# A minibinder against a predicted Vibrio hydrolase

The target is a predicted hydrolase from Vibrio, or possibly one domain of it.

Target sequence: MVKRPANFHGGTMHKAILFDWGDTLMIDDKTQQGKMRYWDKIQLVNGASETLRKLSSVYPLYVATGAGDSTIKDIHAAFARAEIDVFIKGYFNRQNIPFLKGSSDFYLAISSALGVKPQELCMIGDSLEKDIIPAKQAGLSAIWLNHHRHTPPPQIVAITQLQALENLLL

Starting binder: MREQLLALLDVDDSREAYRGFFEIMSKAGETEDKEEIRKIIKILEEIYEIAKKRGKPKSAKFAKAFIEALRERL

Predicted structure:
């Protein structure tokens, strides 16, 4: 069971939840080539579908990715093949957020695009360097999906599976 | 597109200005036609220079960021 950190709030403080794409919701299979929408096999990270379904009943959910080879239309098509597009209200990538994902400017721009304050957003991703640290620097809440069970840095909220998000955000 | 971006230079609130940039560029960026991308870059270069001349550093930053992102697609 994931413990709630001090000052972390679900439901009442957040106006939207941001998810990374690769290795957060869908497996980034290195043996496949080209745009994920055209891969022979698309695989979800364990728990992605059920977690998105439950969270989407409370929050608008968005994807925030650094993927540059897929357009927003391509990303949506990949999500539709996995039958999880219905839970996603929108997609952000280099096409519509012109800052690099490893920068706080990327997350501040999303805050501006959605018309919400940074502290009203929560970023969920598997990369400390691209997802968690820059989001926190921008003033967002952030939850690290720690697939490989590394020791979490101090003050980083971490989970090892997506299903734990229900305890933190619902 | 050009006139909409120019109008955003008159918006005082930088978050509102970026939201306008975001909406315009989200639609414009859907193209994969490199010739259309080059035309969009030329418009943004003009907007960037005007923003600098008018003392609008945040709008200039937005325009420059979109120029750099679009150039990667060429």
């Amino acid at each position: 069971m994931v413990k709630r950190p001090a000052n972390f709030h679900g439901g009442t403080m957040h106006k939207a939840i941001l998810f990374d794409w690769g290795d957060t919701l869908m497996i980034d299979d290195k043996t496949q080539q080209g745009k994920m929408r055209y891969w022979d096999k698309i695989q979800l990270v364990n728990g992605a579908s059920e977690t998105l379904r439950k969270l989407s009943s409370v929050y608008p959910l968005y994807v925030a990715t650094g993927a540059g080879d897929s357009t927003i239309k391509d990303i949506h098509a990949a999500f539709a093949r996995a039958e999880i597009d219905v839970f996603i209200k929108g997609y952000f990538n280099r096409q519509n957020i012109p800052f690099l994902k490893g920068s706080s400017d990327f997350y501040l721009a999303i805050s501006s695009a959605l018309g919400v304050k940074p502290q009203e957003l929560c970023m969920i991703g598997d990369s400390l360097e691209k997802d968690i640290i820059p989001a926190k620097q921008a003033g967002l809440s952030a939850i690290w999906l720690n697939h490989h069970r590394h020791t979490p840095p101090p003050q980083i909220v971490a989970i090892t599976q997506l299903q734990a998000l229900e305890n933190l955000l619902l | 597109m050009r006139e909409q971006l120019l109008a955003l230079l008159d918006v005082d609130d930088s978050r509102e200005a970026y939201r306008g940039f975001f909406e315009i560029m989200s639609k414009a960026g859907e193209t994969e036609d490199k010739e259309e991308i080059r035309k969009i870059i030329k418009i943004l270069e003009e907007i960037y220079e005007i923003a600098k001349k008018r003392g609008k550093p945040k709008s200039a930053k937005f325009a420059k960021a979109f120029i750099e992102a679009l150039r990667e697609r060429l």

All structures and binding outcomes here come from computation, and none has been measured.

## Around the target's Arg94 to Phe99 loop

The binder's Ala65, on helix 4, rests against target Pro98 and Phe99. What follows from changing alanine 65 to glycine?

The variant ranks better and becomes the parent, the design on which further substitutions are made. Gly65 only grazes the target, but on binder helix 2, Tyr18 now meets target Pro98, while Ser26 and Glu30 hydrogen-bond to target Asn96 and Thr71. Removing the methyl group may let the helices settle differently around the loop.

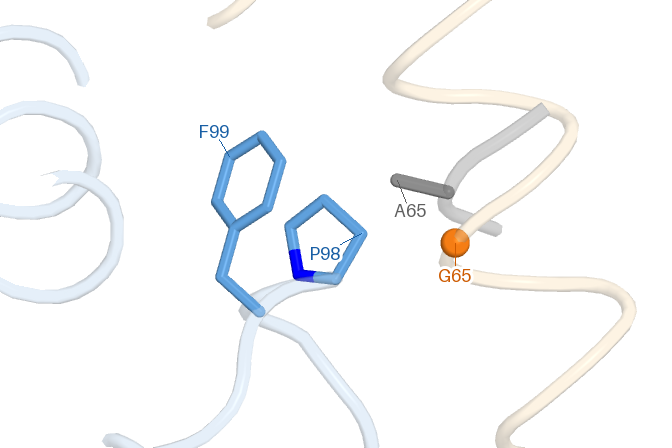
Alanine 65 to glycine beside target Pro98 and Phe99, with the old side chain gray, the new residue orange and target residues blue. Each close-up shows one of several predicted models, with close polar atoms joined by dashes; some don't hold up in repeat predictions, and the text doesn't count them.

Binder Arg15 touches target Ser112, and Lys61 lies against target Phe99 while forming a salt bridge with Asp105. How do arginine 15 to isoleucine and lysine 61 to tyrosine fare together?

They score below the parent. Both positions keep their packing, but Tyr61 offers target Asp105 a hydrogen bond in place of a charge pair, which may account for some of the loss.

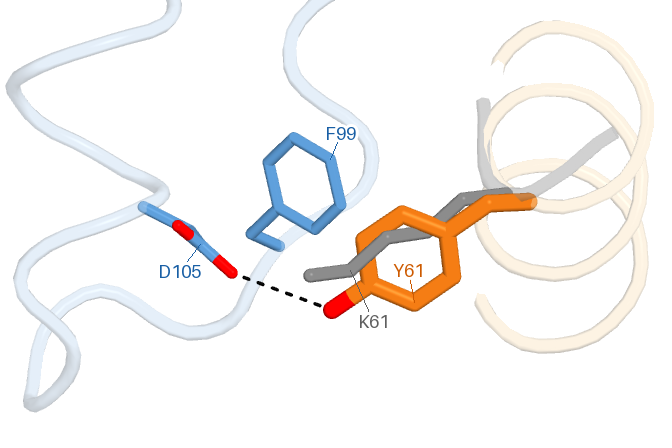
Lysine 61 to tyrosine, with target Phe99 and Asp105.

## Helix 2 and the adjoining loop

Binder Glu30 hydrogen-bonds to target Thr71, Gln95 and the backbone of Ile72 and Lys73. What if glutamate 30 to histidine accompanies arginine 15 to leucine, beside target Ser112?

The modelled interface deteriorates sharply. Leu15 still meets target Ser112, but His30 merely brushes Lys73 and Gln95. Losing the carboxylate's hydrogen bonds is a plausible cause, though neither substitution is tested alone.

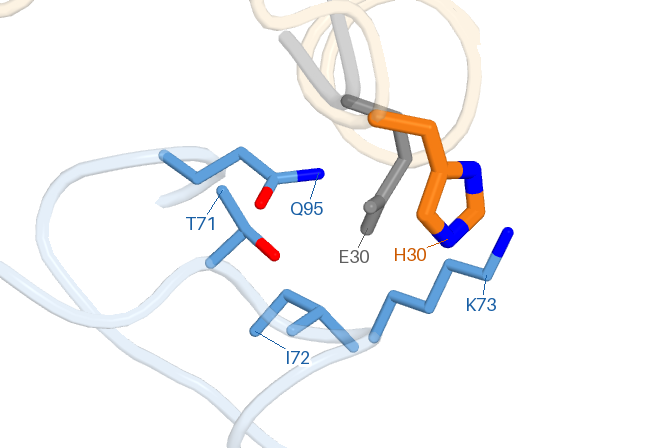
Glutamate 30 to histidine, with target Thr71, Ile72, Lys73 and Gln95.

Binder Phe22 sits among target Phe92, Asn96 and Ala113, while Glu32, in a loop, pairs with target Lys35 and touches Thr71. Where does phenylalanine 22 to leucine with glutamate 32 to aspartate rank?

It ranks far worse. Leu22 keeps the same neighbours and Asp32 keeps the salt bridge, but binder Tyr18 loses its contacts with target Asn96 and Pro98. Leucine may fill the site less fully than an aromatic ring.

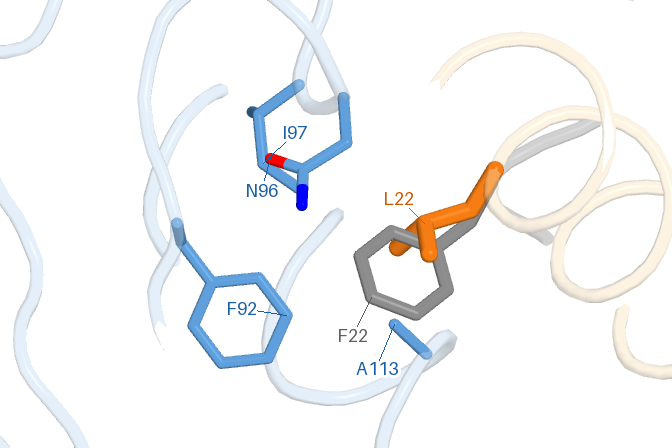
Phenylalanine 22 to leucine, with target Phe92, Asn96, Ile97 and Ala113.

## The face of helix 4

Binder Phe66 covers target Asn96, Ile97 and Pro98, and Glu72 forms a salt bridge with target Arg94. What do phenylalanine 66 to leucine and glutamate 72 to threonine do?

The pair is predicted to be strongly deleterious. The binder can no longer be placed reliably, so there are no new contacts to interpret.

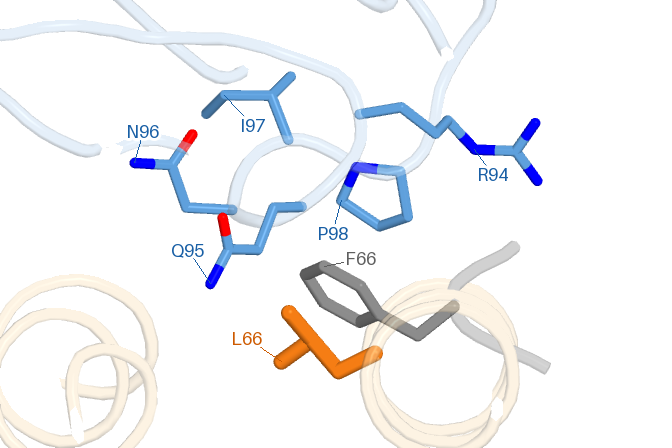
Phenylalanine 66 to leucine, with target Arg94 through Pro98.

Binder Phe62 leans on target Pro98 and Phe99, and Ala69 on target Arg94. How does the interface respond to phenylalanine 62 to arginine plus alanine 69 to valine?

This variant scores far below the parent and has no dependable bound arrangement. A charge beside nonpolar rings could be responsible, as could a branched residue that suits helices less well.

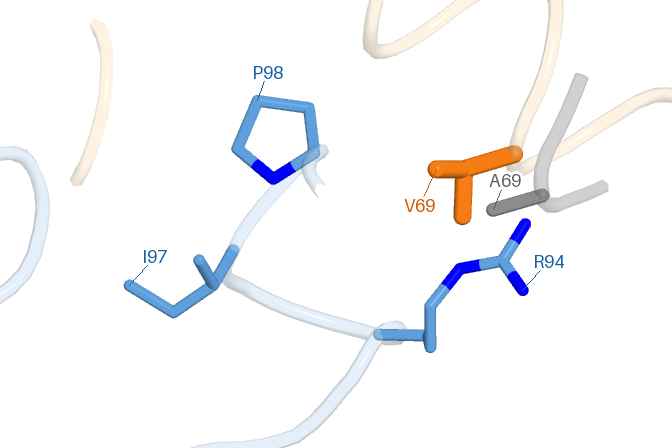
Alanine 69 to valine, with target Arg94, Ile97 and Pro98.

What about arginine 15 to lysine, at the contact with target Ser112, together with phenylalanine 66 to valine, over target Asn96 to Pro98?

The design ranks far worse, and its placement is again uncertain. Like the Leu66 variant, it lacks the ring at binder position 66, which suggests a shared cause without isolating it.

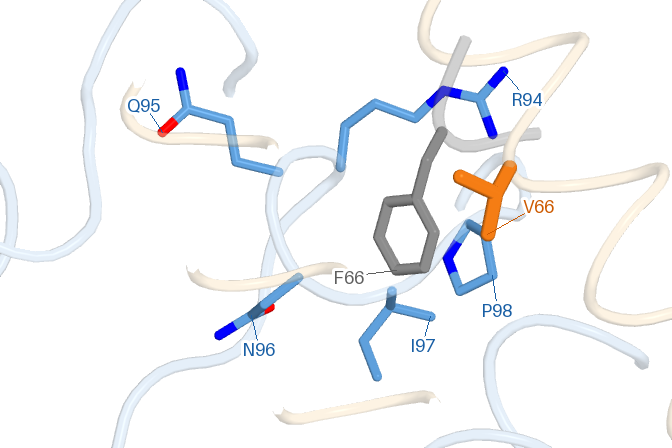
Phenylalanine 66 to valine, with target Arg94 through Pro98.

## Around target Asn96 and Pro98

Binder Met25, on helix 2, only skims target Gln95 and Asn96. What is the effect of methionine 25 to serine?

The modelled interface deteriorates greatly. Ser25 makes no lasting contact, the binder shifts, and its Tyr18 loses hold of target Asn96 and Pro98. Methionine may support the residues that do touch the target.

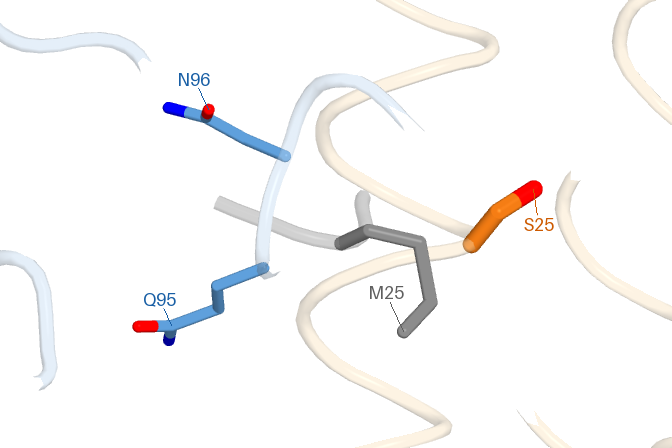
Methionine 25 to serine, with target Gln95 and Asn96.

Binder Gly65 hardly reaches target Arg94 and Pro98, while Phe66 spans target Asn96 to Pro98. How does glycine 65 to leucine with phenylalanine 66 to tyrosine compare?

It scores below the parent. Tyr66 hydrogen-bonds to the backbone of target Asn96, and Leu65 meets Pro98 and Phe99, but binder Lys61 loses target Phe99 and Asp105. The leucine may crowd the lysine out.

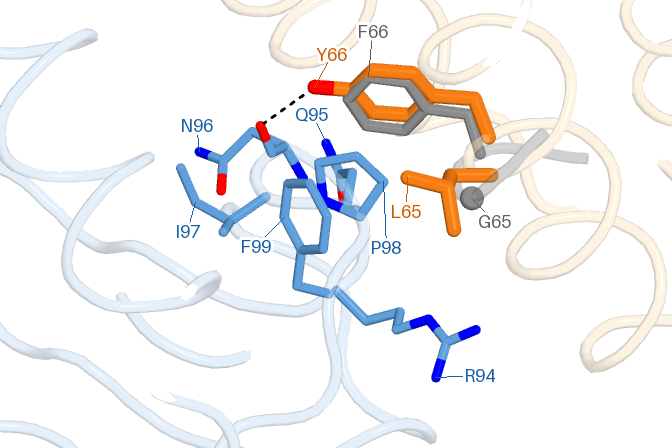
Glycine 65 to leucine and phenylalanine 66 to tyrosine, with target Arg94 through Phe99.

Binder Tyr18 hydrogen-bonds to the backbone of target Asn96 and touches Pro98, Ala109, Ser112 and Ala113. What if tyrosine 18 to phenylalanine joins phenylalanine 66 to tyrosine, over the same target loop?

The modelled interface improves, and both substitutions join Gly65 in the new parent. Tyr66 takes over the backbone hydrogen bond, Phe18 nestles against target Ile97, Pro98, Ala109 and Ser112, and binder Arg15 gains a hydrogen bond to target Ser111. The hydroxyl may be better placed at position 66, although binder Ser26 and Glu30 give up hydrogen bonds.

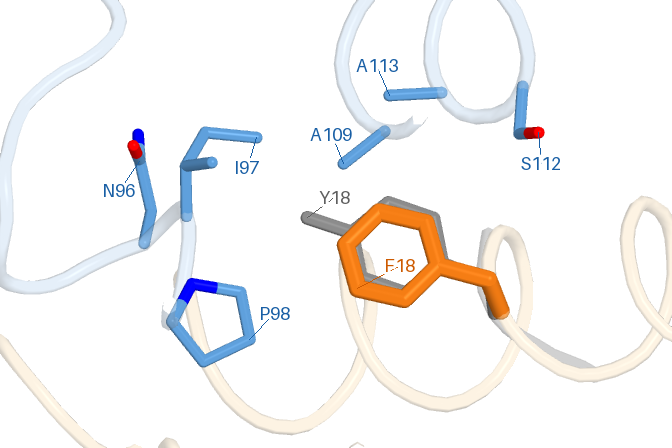
Tyrosine 18 to phenylalanine, with target Asn96 to Pro98, Ala109, Ser112 and Ala113.

Binder Tyr66 now bonds to target Asn96 and rests on Pro98. What comes of tyrosine 66 to threonine?

This substitution is predicted to be highly deleterious. Thr66 scarcely reaches target Pro98 and seems too short to bring its hydroxyl to the backbone.

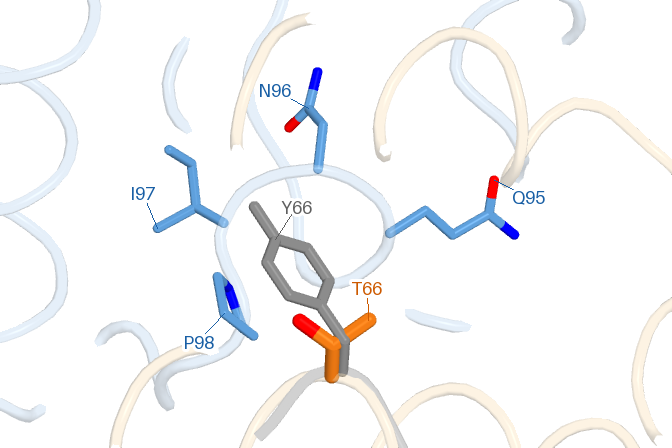
Tyrosine 66 to threonine, with target Gln95 through Pro98.

At that same contact with target Asn96 and Pro98, how does tyrosine 66 to tryptophan fare?

It ranks far worse than the parent. Trp66 covers target Gln95, Asn96 and Pro98 without the backbone hydrogen bond, and binder Arg15 loses target Ser111 and Ser112. Aromatic bulk alone appears insufficient.

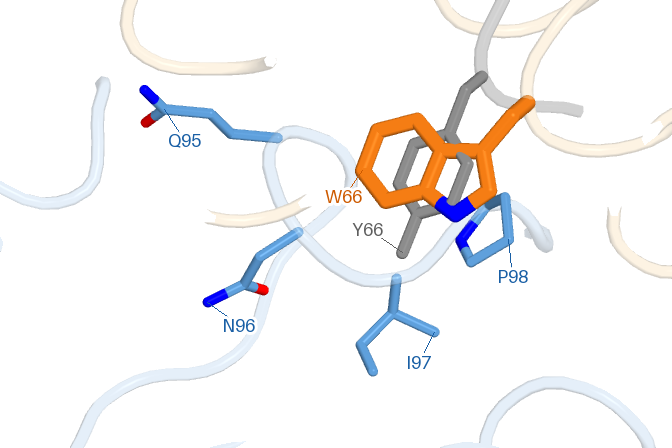
Tyrosine 66 to tryptophan, with target Gln95 through Pro98.

## Across helices 2 and 4

Binder Phe18 bridges the target's Pro98 loop and Ala109 helix, and Glu72 pairs with target Arg94. What results from phenylalanine 18 to serine and glutamate 72 to aspartate?

The variant scores below the parent. Asp72 retains the salt bridge, whereas Ser18 only brushes target Ser112, so lost nonpolar packing is the likelier cause.

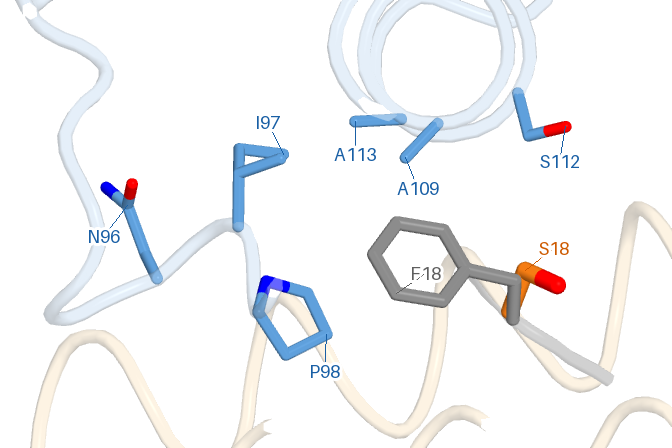
Phenylalanine 18 to serine, with target Asn96 to Pro98, Ala109, Ser112 and Ala113.

Binder Ser26 lightly touches target Asn96, and Phe62 lies against target Phe99. Where do serine 26 to leucine and phenylalanine 62 to methionine leave the design?

It ranks far worse. Leu26 settles against target Asn96, but Met62 makes only glancing contact with Pro98 and Phe99. Either lost ring packing or added bulk at position 26 could explain this.

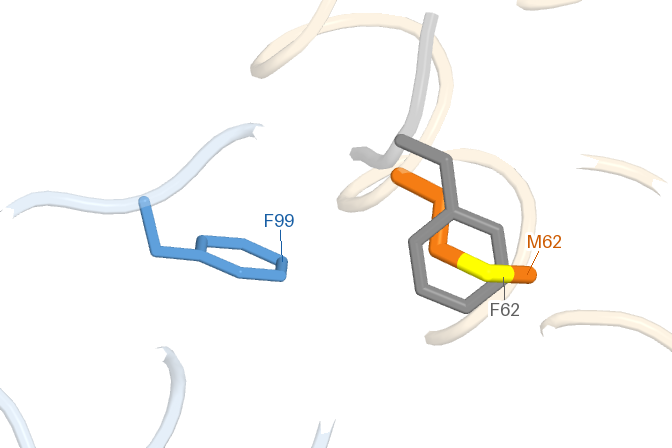
Phenylalanine 62 to methionine, with target Phe99.

Binder Lys61 engages target Phe99 and Asp105, while Gly65 grazes target Arg94 and Pro98. What happens with lysine 61 to arginine and glycine 65 to tryptophan?

The modelled interface deteriorates. Trp65 lies on target Pro98 and Phe99, but Arg61 finds no stable partner despite keeping the charge. As with leucine, bulk at position 65 may displace residue 61.

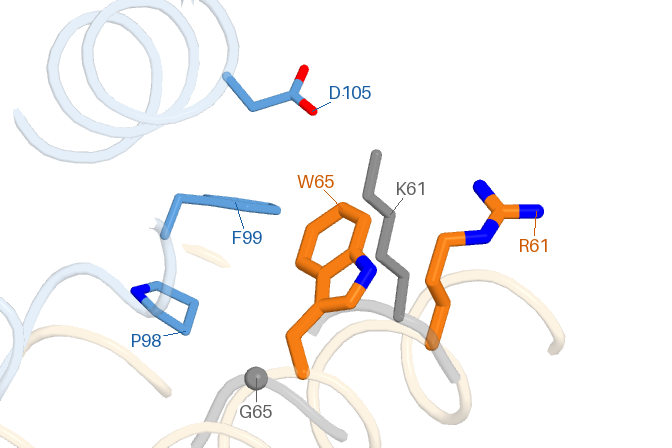
Lysine 61 to arginine and glycine 65 to tryptophan, with target Pro98, Phe99 and Asp105.

Binder Ser14 has no consistent target contact. How does serine 14 to asparagine combine with tyrosine 66 to tryptophan, at target Asn96 and Pro98?

The combination scores far below the parent. Asn14 stays unengaged and Trp66 again lacks the backbone hydrogen bond. Given its effect alone, tryptophan probably explains the result.

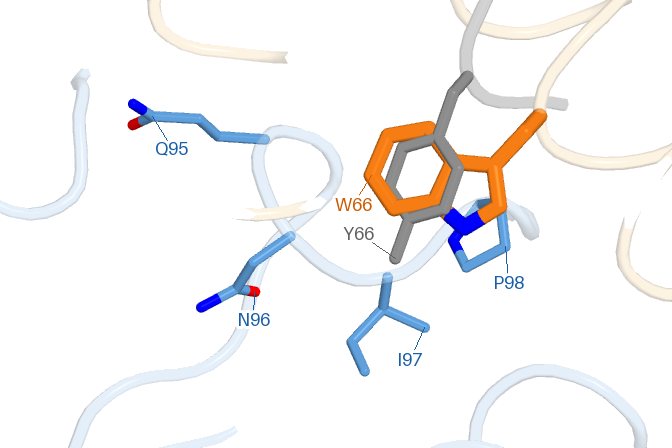
Tyrosine 66 to tryptophan beside target Gln95, Asn96, Ile97 and Pro98.

Binder Arg19 touches target Ala113, and Tyr66 holds target Asn96 and Pro98. What do arginine 19 to tryptophan and tyrosine 66 to methionine bring?

Together they are predicted to be strongly deleterious. Trp19 still meets target Ala113, but Met66 keeps only Pro98. The lost hold on target Asn96 is a likely contributor.

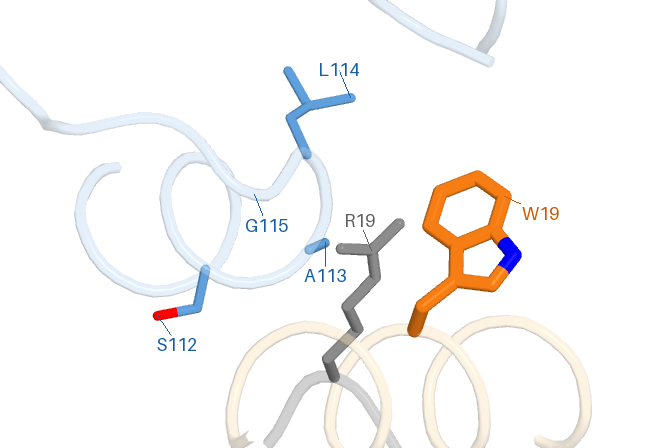
Arginine 19 to tryptophan, with target Ser112 through Gly115.

## The whole interface

The best design carries alanine 65 to glycine, tyrosine 18 to phenylalanine and phenylalanine 66 to tyrosine, and ranks far better than the start.

Its sequence: MREQLLALLDVDDSREAFRGFFEIMSKAGETEDKEEIRKIIKILEEIYEIAKKRGKPKSAKFAKGYIEALRERL

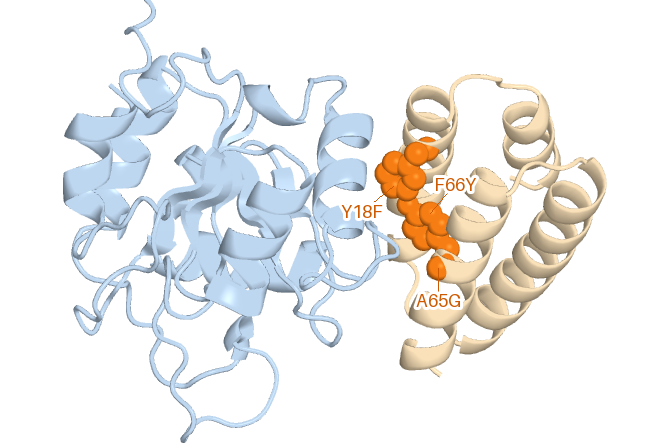
The final complex, with the target pale blue, the binder pale orange and side chains that differ from the start as orange spheres.

The predictions favor aromatic side chains around the target's Arg94 to Phe99 loop. Binder Tyr66 supplies both a ring against target Pro98 and a hydrogen bond to the Asn96 backbone. Binder Phe18 and Phe22 pack between that loop and the neighbouring target helix, and Phe62 covers target Phe99.

Around this core, the favored design keeps binder Lys61 and Glu72 opposite target Asp105 and Arg94, binder Arg15 beside target Ser111 and Ser112, and binder Glu30, although the evidence for these comes from paired substitutions. Single substitutions support the binder's Gly65 and Met25 despite their slight contact. The predictions argue against bulk at position 65, shrinking the aromatic residues or Met25, and replacing Tyr66 with a side chain that misses the target backbone.